# A nanobody against a viral tail protein

Target, a tail protein from a viral metagenome (possibly a single domain): MATYQIGETVICSITVKDSDGALQNAATSMNVAISRYFPAASIIVAGTTAMTGGGSAGAYSYDFASAGNIAGKYRITYTAVDGTRTTIQDDEFELD

Starting nanobody: QVQLQESGGGLVQPGGSLRLSCAASGSVSGIAFMGWYRQAPGKQREQVATIFSGDFAAYADSVKGRFTISRDNAKNTVYLQMNSLKPEDTAVYYCNAEWLVDGKPTGDSWGQGTQVTVSS

Predicted complex (target, then binder):
């Protein structure tokens, strides 16, 4: 789990692939959510937040400005939609 | 708005077990997470366990391995199975939920609390 100081930009990155492992853009949407889960749970970035990307096949990012948040453990959820298919992947980081 | 009702608290001997339940009603489709906090006399309220989408669960270090949070989505209910209880677990246990309206966080709800007492 990566650790950042409060005030840093946390770059949330993901690559999206098809069932054969080839890089492929999410055809319908690519969204990110961020929640703090320790020391207390809170919604930080709502899961309707669109990520930047798709110019390079499958590459997406979201710059999370961490200023104003408290020290703790955070969960990132990526949701890719491609027609009727939905893919969900998680990551974590810590703020000090 | 979301209403929360706790149950399952009580008096138990050290080493015993209890199962707490928290049933959510109202606008439950927007709930982002549900969980349990506790507050002992003279102390600040602290997180015990929270369950998120995809059944990811976070636990306080002091309860890991002894407590398990789970949920029944059909009943909009979360459970806290508390095993190997210690006197230090004595507290009022509160259920908490946070929810979204139109994709925006708009508030949180707390139950009224259920007392857990671990004593000989």
């Amino acid at each position: 789990m990566a650790t950042y100081q409060i005030g840093e930009t946390v770059i949330c990155s993901i690559t999206v692939k098809d069932s054969d492992g080839a890089l492929q853009n999410a055809a319908t949407s690519m969204n990110v959510a961020i929640s703090r889960y320790f020391p207390a749970a809170s919604i930080i970035v709502a899961g309707t937040t669109a990520m930047t990307g798709g110019g390079s096949a499958g590459a997406y990012s979201y710059d999370f400005a961490s200023a104003g948040n408290i020290a703790g453990k955070y969960r990132i959820t990526y949701t890719a939609v491609d027609g009727t298919r939905t893919t969900i992947q998680d990551d974590e980081f810590e703020l000090d | 708005q979301v209403q929360l009702q706790e149950s399952g608290g009580g008096l138990v001997q050290p080493g015993g077990s209890l199962r707490l339940s928290c049933a959510a009603s109202g606008s439950v489709s927007g709930i982002a997470f549900m969980g349990w906090y506790r507050q002992a006399p003279g102390k600040q309220r602290e997180q015990v366990a929270t369950i998120f989408s995809g059944d990811f669960a976070a636990y306080a270090d002091s309860v890991k391995g002894r407590f398990t949070i789970s949920r029944d989505n059909a009943k909009n209910t979360v459970y806290l199975q508390m095993n190997s209880l210690k006197p230090e677990d004595t507290a009022v246990y509160y259920c908490n939920a946070e929810w979204l309206v139109d994709g925006k966080p708009t508030g949180d709800s707390w139950g009224q609390g259920t007392q857990v007492t671990v004593s000989s």

The site spans the target's strand residues Ser35 to Phe38, Ser42, Ile43, Arg75, Thr77 and Glu92, and its loops Pro39 to Ala41 and Ala46 to Thr48. Numbering is sequential along each chain and follows no antibody scheme.

At the start, the binder's CDR1 lays Phe33 across target Ala41, Ser42 and Ile43. CDR2 gathers Phe52, Phe56 and Ala58 around target Tyr37, while CDR3 meets target Ile43 through Glu98, Leu100 and Pro105. All structures and binding outcomes here are computed predictions, not measurements.

## The CDRs around target Tyr37, Ile43 and Arg75

The first candidate, Phe52→Gln with Ala58→Leu, is classed as strongly affinity-reducing in prediction. Both original CDR2 residues rest on target Tyr37, and Phe52 also reaches target Ser35 and Ala41. The candidate has no reliable placement, so lost aromatic packing and crowding by leucine are only possible explanations.

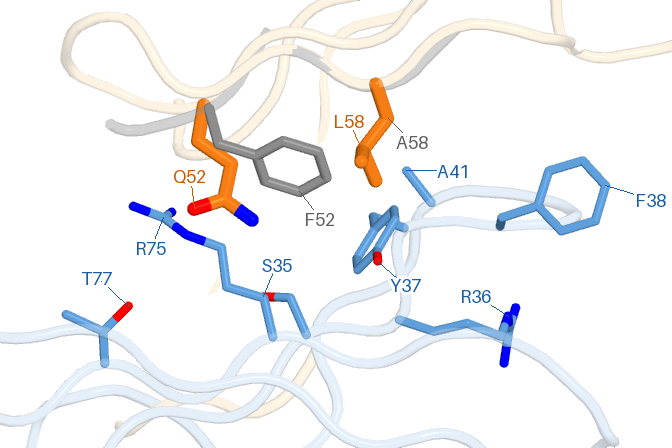
Phe52→Gln and Ala58→Leu overlaid on the earlier pose near target Tyr37, with old side chains gray, new ones orange and target residues blue. Dashes in these pictures mark polar contacts in a single prediction; the description keeps to bonds found in a majority of the models.

With Phe33→Tyr and Gly103→His, the nanobody is predicted to bind about as well as before. Tyrosine keeps the ring's packing and adds a hydrogen bond to the backbone of target Ala41, while histidine in CDR3 settles against target Thr48. The added contacts bring no evident benefit, and neither edit is kept.

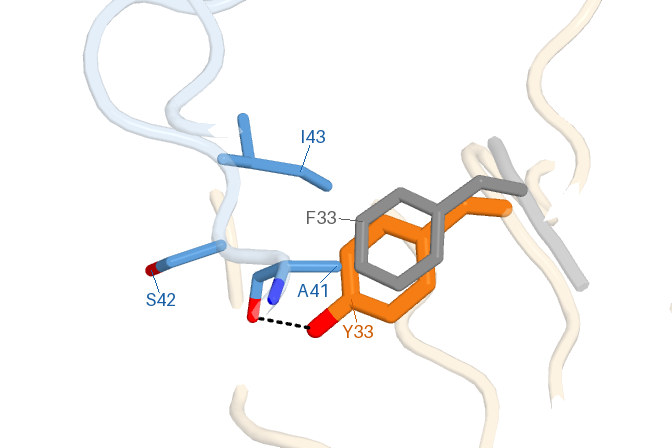
Phe33→Tyr beside target Ala41, Ser42 and Ile43.

Ser53→Arg with Trp99→Tyr probably improves binding, as modelled. Arginine retains CDR2's backbone hydrogen bond to target Arg75, lies against target Ile88 and forms a salt bridge with target Asp90, which may offset the like charge of Arg75. In CDR3, Tyr99 grazes target Ile43, where tryptophan has no steady contact. Binder Phe52 loses touch with target Ala41. Neither edit is tested alone, and both carry forward.

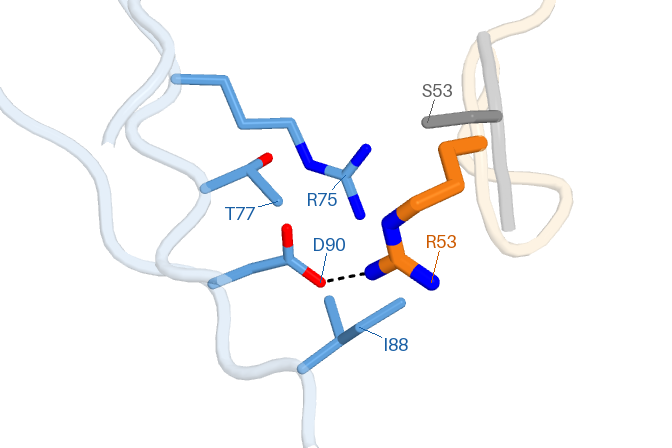
Ser53→Arg among target Arg75, Ile88 and Asp90.

Modelling Phe33→Tyr with Leu100→Pro suggests much poorer binding. Tyr33 again bonds to the backbone of target Ala41 but leaves target Ile43. Proline gives up leucine's packing, by now on target Ala46, and binder Gly103 loses its backbone hydrogen bond to target Thr48. Since Tyr33 is tolerated earlier, a proline-distorted CDR3 seems the likelier cause.

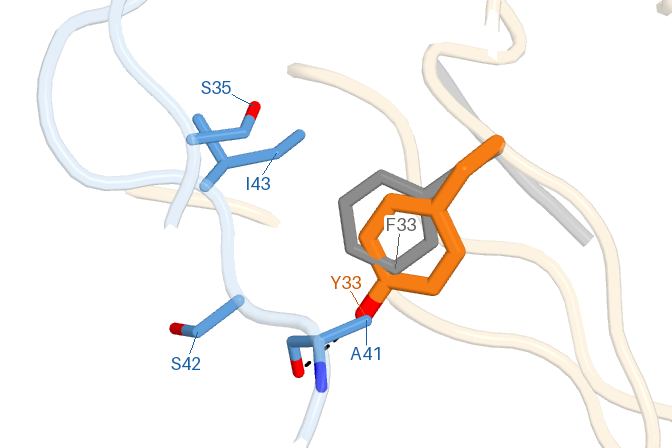
Phe33→Tyr with target Ser35, Ala41, Ser42 and Ile43.

The predicted affinity of Phe52→Asn, Leu100→Arg and Pro105→Lys comes out far behind the best design so far. The replaced residues supply nonpolar contact with target Tyr37, Ile43 and Ala46. No dependable pose emerges, but polar and charged groups plausibly make poor partners for those surfaces.

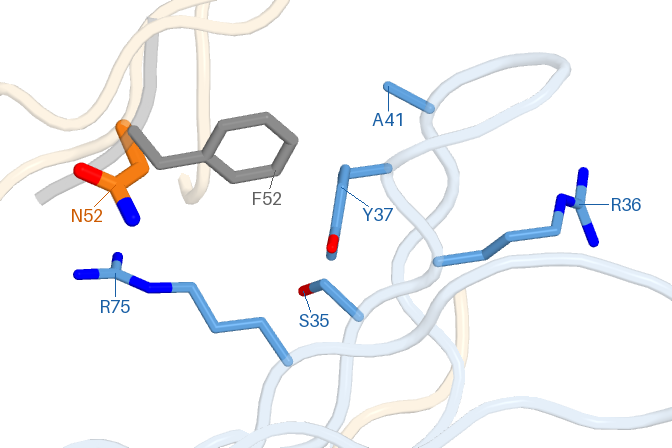
Phe52→Asn overlaid on the earlier pose near target Ser35 and Tyr37.

Phe33→Leu, Phe52→Pro and Phe56→Tyr together are classed as sharply lowering predicted affinity. The original rings cover target Ala41 to Ile43, Tyr37 and Arg75. Two of them disappear and proline may bend CDR2, though without a trustworthy complex the cause stays open.

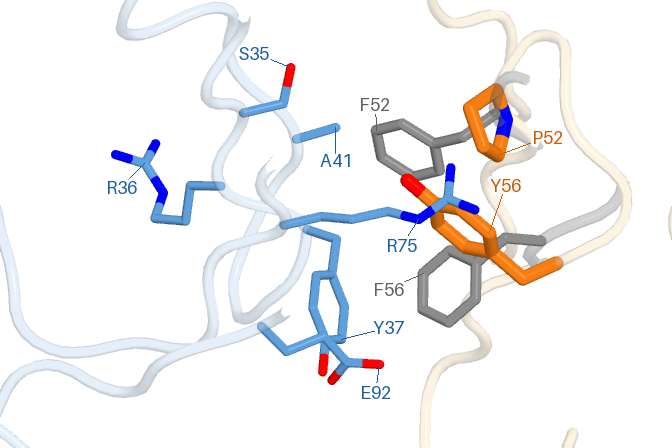
Phe56→Tyr and Phe52→Pro overlaid on the earlier pose near target Tyr37 and Arg75.

For Phe33→Val with Arg53→Lys, the expectation is weaker binding. Valine only brushes target Ala41, apparently too short to cover the ring's patch. Lysine keeps the positive charge but holds none of arginine's contacts with target Arg75, Ile88 and Asp90. New packing elsewhere, on target Ser35, Pro39 and Ala40, does not appear to compensate.

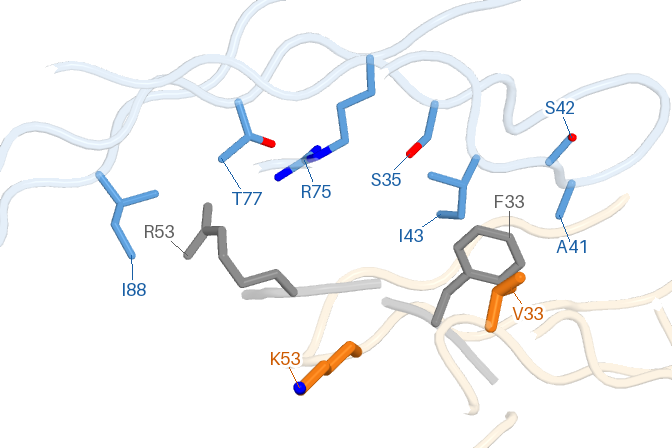
Phe33→Val and Arg53→Lys with target Ala41, Ile43, Arg75 and Ile88.

Arg53→His with Gly103→Glu probably impairs binding severely, according to the prediction. Histidine is unlikely to preserve the salt bridge to target Asp90, and replacing flexible glycine may disturb the backbone bond to target Thr48. The candidate's placement is too uncertain to test either idea, and the design with Arg53 and Tyr99 stays in place.

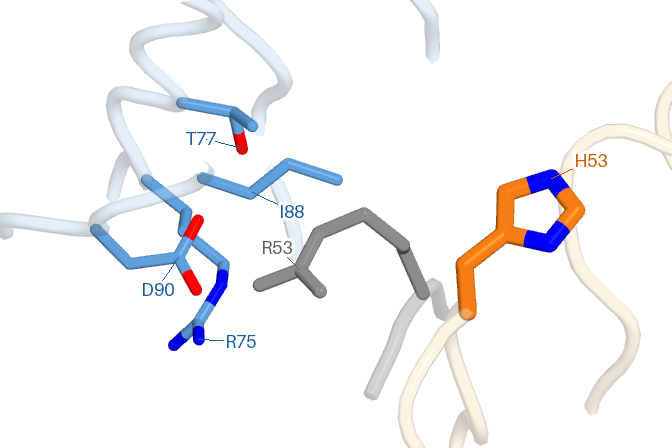
Arg53→His near target Arg75, Ile88 and Asp90.

## The target stretch from Tyr37 to Ala46

Evaluating Arg53→Ser, Ala58→Tyr and Glu98→Trp suggests better predicted binding. Tyr58 extends alanine's contact with target Tyr37 to the neighbouring Phe38. Glu98 lies against target Ile43 and bonds to its backbone, whereas Trp98 covers both Ser42 and Ile43 and bonds to the backbone of target Ala41. Binder Gln47 gains a hydrogen bond to the backbone of target Pro39, and binder Phe52 reaches target Ser35, although binder Pro105 leaves Ile43.

Serine gives up the salt bridge and only skims target Arg75 and Thr77, so the broader aromatic contacts may outweigh that loss. Their separate shares are unknown, and all three edits carry forward.

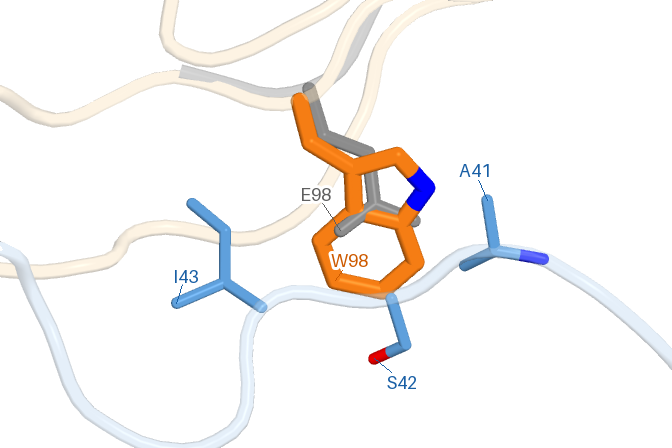
Glu98→Trp against target Ala41, Ser42 and Ile43.

Set against this new design, the computed affinity of Phe33→Lys, Phe52→Arg and Tyr58→Val falls far behind. The edits strip rings from target Ala41 to Ile43, Tyr37 and Phe38, and no convincing pose remains. Flexible charged chains and a short valine presumably cannot replace those flat surfaces.

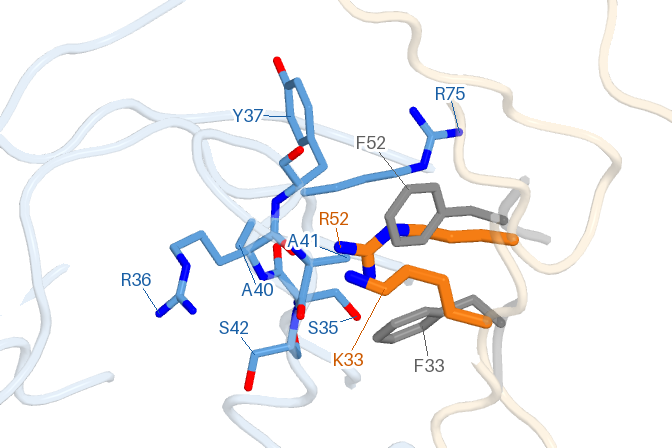
Phe33→Lys and Phe52→Arg overlaid on the earlier pose near target Tyr37 and Ala41.

The candidate with Phe52→Leu, Trp98→Asp and Pro105→Asn is classed as affinity-reducing in prediction. Leucine still meets target Tyr37, trading target Ser35 for Arg75. Aspartate keeps only target Ile43 of tryptophan's partners, and asparagine lets go of target Ala46. Thinner CDR3 coverage may explain the decline, despite new contacts elsewhere with target Ser35, Ile43 and Glu92.

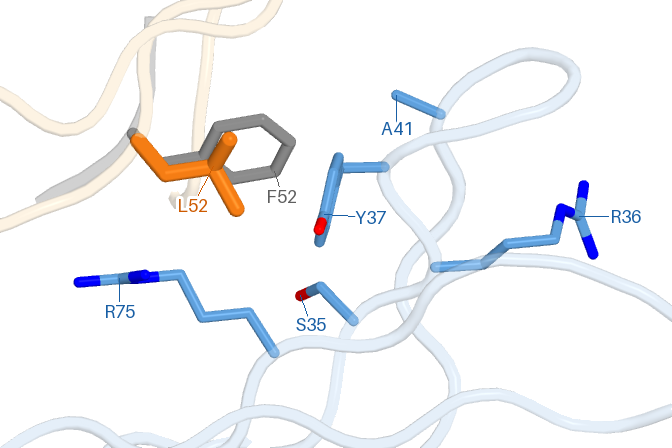
Phe52→Leu beside target Ser35, Tyr37 and Arg75.

With Phe33→Gly and Trp98→Glu, the nanobody is expected to bind far worse. Both rings over target Ala41 to Ile43 are gone, and the binder cannot be placed reliably. Earlier designs accommodate Glu98, which points to the missing Phe33 side chain or to the combined loss.

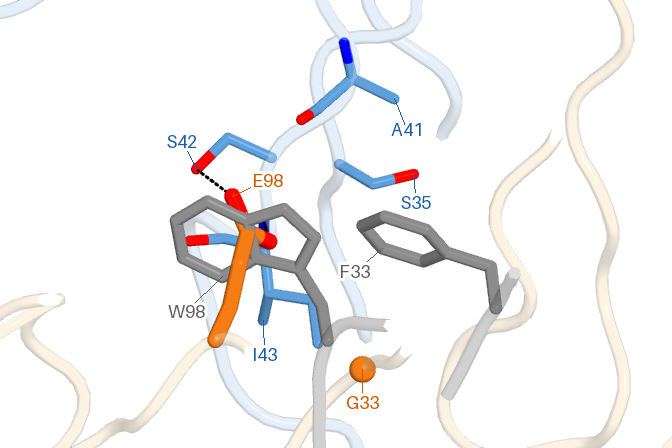
Trp98→Glu and Phe33→Gly near target Ala41, Ser42 and Ile43.

Tyr58→Trp with Pro105→Val probably weakens binding greatly, as modelled. Tyrosine sits against target Tyr37 and Phe38, and proline against target Ala46. The larger ring may not fit, or valine may loosen CDR3, but there is no credible pose to distinguish these.

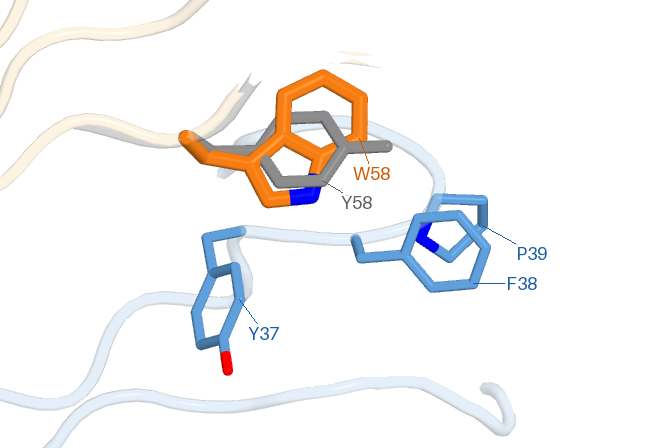
Tyr58→Trp overlaid on the earlier pose near target Tyr37, Phe38 and Pro39.

## The binder's CDR1 and CDR2 rings and their neighbours

Modelling Phe33→His, Phe56→Arg and Tyr58→Phe suggests much poorer binding. The new contacts are unresolved. Arginine would put a positive charge where Phe56 lies on target Tyr37 and Arg75, and histidine would bring polarity to target Ile43. The effect of removing Tyr58's hydroxyl cannot be separated from these.

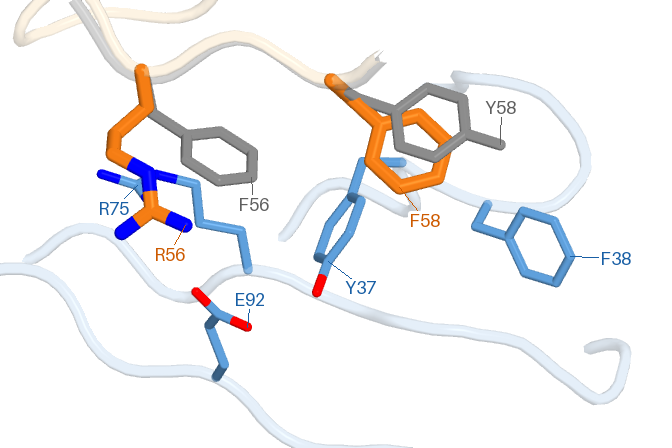
Phe56→Arg and Tyr58→Phe overlaid on the earlier pose near target Tyr37, Phe38 and Arg75.

In predicted affinity, Phe52→Asp with Ser53→Gln trails the best design so far by a wide margin. No settled pose is found. Ser53 makes little contact to lose, so the likelier problem is a carboxylate replacing the ring on target Ser35 and Tyr37, where shedding water would be costly.

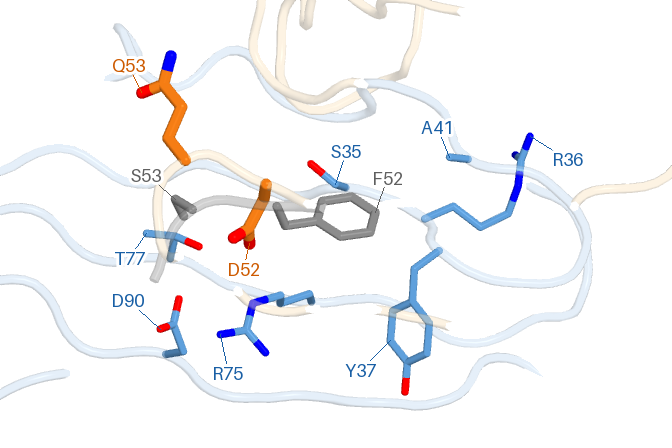
Phe52→Asp and Ser53→Gln overlaid on the earlier pose near target Tyr37, Arg75 and Thr77.

Phe33→Leu, Phe56→Asp and Pro105→Trp are together predicted to be strongly affinity-reducing. Aspartate could in principle pair with target Arg75, but it sacrifices the ring against target Tyr37. Leucine offers less surface to target Ala41 to Ile43, and tryptophan may crowd target Ala46. The uncertain placement leaves these as conjectures.

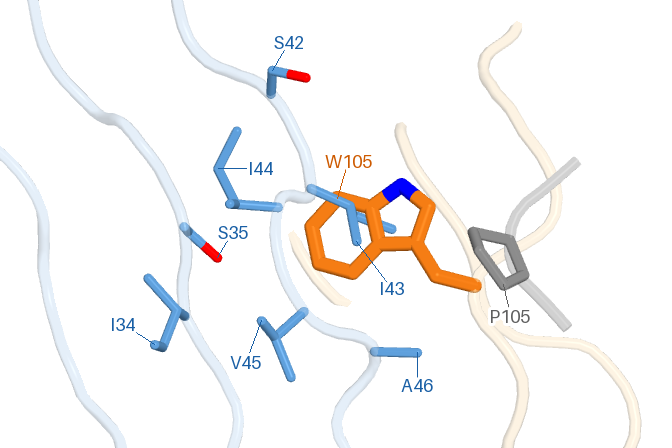
Pro105→Trp overlaid on the earlier pose near target Ile43 to Ala46.

For Phe33→Tyr, Phe52→Ser and Tyr99→Ser, the prediction is far weaker binding, with no well-defined complex. Tyr33 can preserve packing on target Ala41 to Ile43, and Tyr99 has only a glancing contact with that isoleucine. Suspicion therefore falls on Ser52 leaving target Tyr37 less covered, though Tyr99 might also support CDR3.

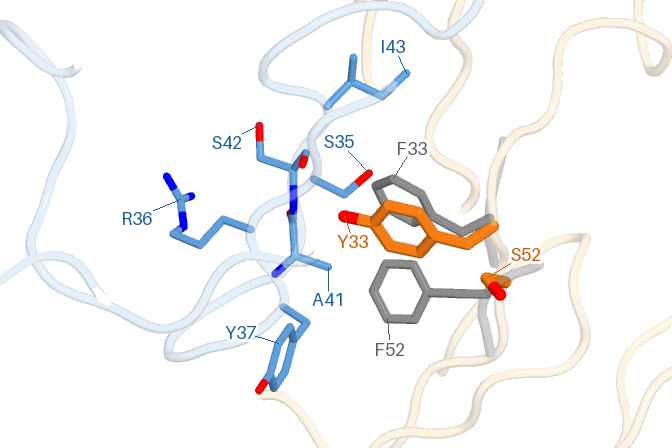
Phe33→Tyr and Phe52→Ser overlaid on the earlier pose near target Tyr37, Ala41 and Ile43.

Ser53→Met, Phe56→Arg and Trp98→Phe probably cost a great deal of modelled affinity. Arginine again risks repelling target Arg75, methionine adds bulk nearby, and phenylalanine lacks the ring NH that tryptophan can offer the backbone of target Ala41. No reliable structure shows which matters most.

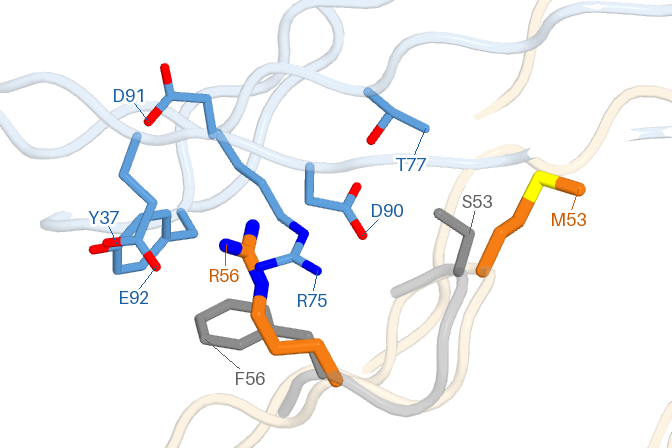
Phe56→Arg and Ser53→Met overlaid on the earlier pose near target Tyr37, Arg75 and Asp90.

Evaluating Phe33→His, Ser53→Arg and Tyr99→Trp suggests much poorer predicted binding, and the pose is unresolved. Ser53 and Tyr99 scarcely reach the target, and their replacements each occur in an earlier best design. That implicates polar histidine on target Ala41 to Ile43, although the combination could also be responsible.

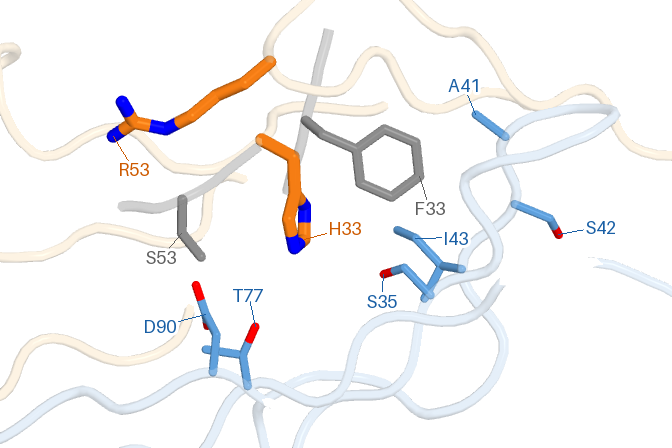
Phe33→His and Ser53→Arg with target Ala41, Ile43, Thr77 and Asp90.

## The whole interface

The best design overall comes from the Arg53→Ser, Ala58→Tyr and Glu98→Trp candidate. It differs from the start by Ala58→Tyr, Glu98→Trp and Trp99→Tyr. It is predicted to bind far better than the starting nanobody, with moderate confidence in the interface.

Final sequence: QVQLQESGGGLVQPGGSLRLSCAASGSVSGIAFMGWYRQAPGKQREQVATIFSGDFAYYADSVKGRFTISRDNAKNTVYLQMNSLKPEDTAVYYCNAWYLVDGKPTGDSWGQGTQVTVSS

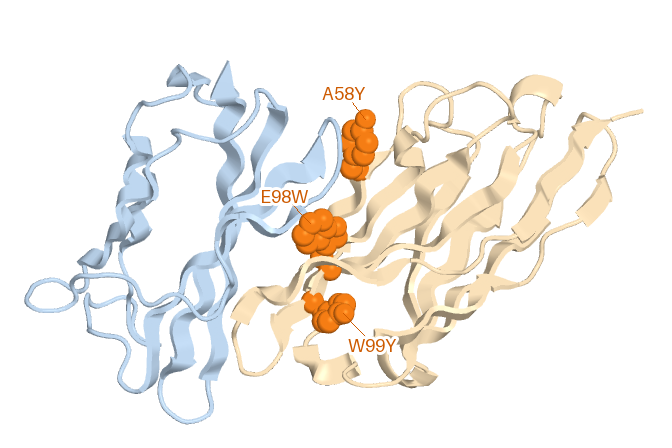
The final complex, with the target pale blue, the binder pale orange and side chains that differ from the start as orange spheres.

The predictions favor aromatic cover over two neighbouring patches. Around target Tyr37, they favor binder Phe52, Phe56 and Tyr58, which also reach target Ser35, Arg75 and Phe38 respectively. Over target Ala41 to Ile43, they favor binder Phe33 and Trp98, with Tyr33 tolerated in one setting. The binder's framework residues Tyr37 and Gln47 add hydrogen bonds to the target backbone. In CDR3, nonpolar Leu100 and Pro105 cover target Ala46, and Gly103 bonds through its backbone to target Thr48. Binder position 53 can hold serine or, in the earlier setting, arginine, so the salt bridge appears optional.

The predictions disfavor small, polar or charged replacements for the rings at binder positions 33, 52 and 56, as well as giving up Trp98 or disturbing the CDR3 loop. Extra bulk alone is no guarantee, as the candidates with tryptophan at 58 or 105 show. Every candidate combines edits, so these patterns are better supported than the verdict on any single substitution.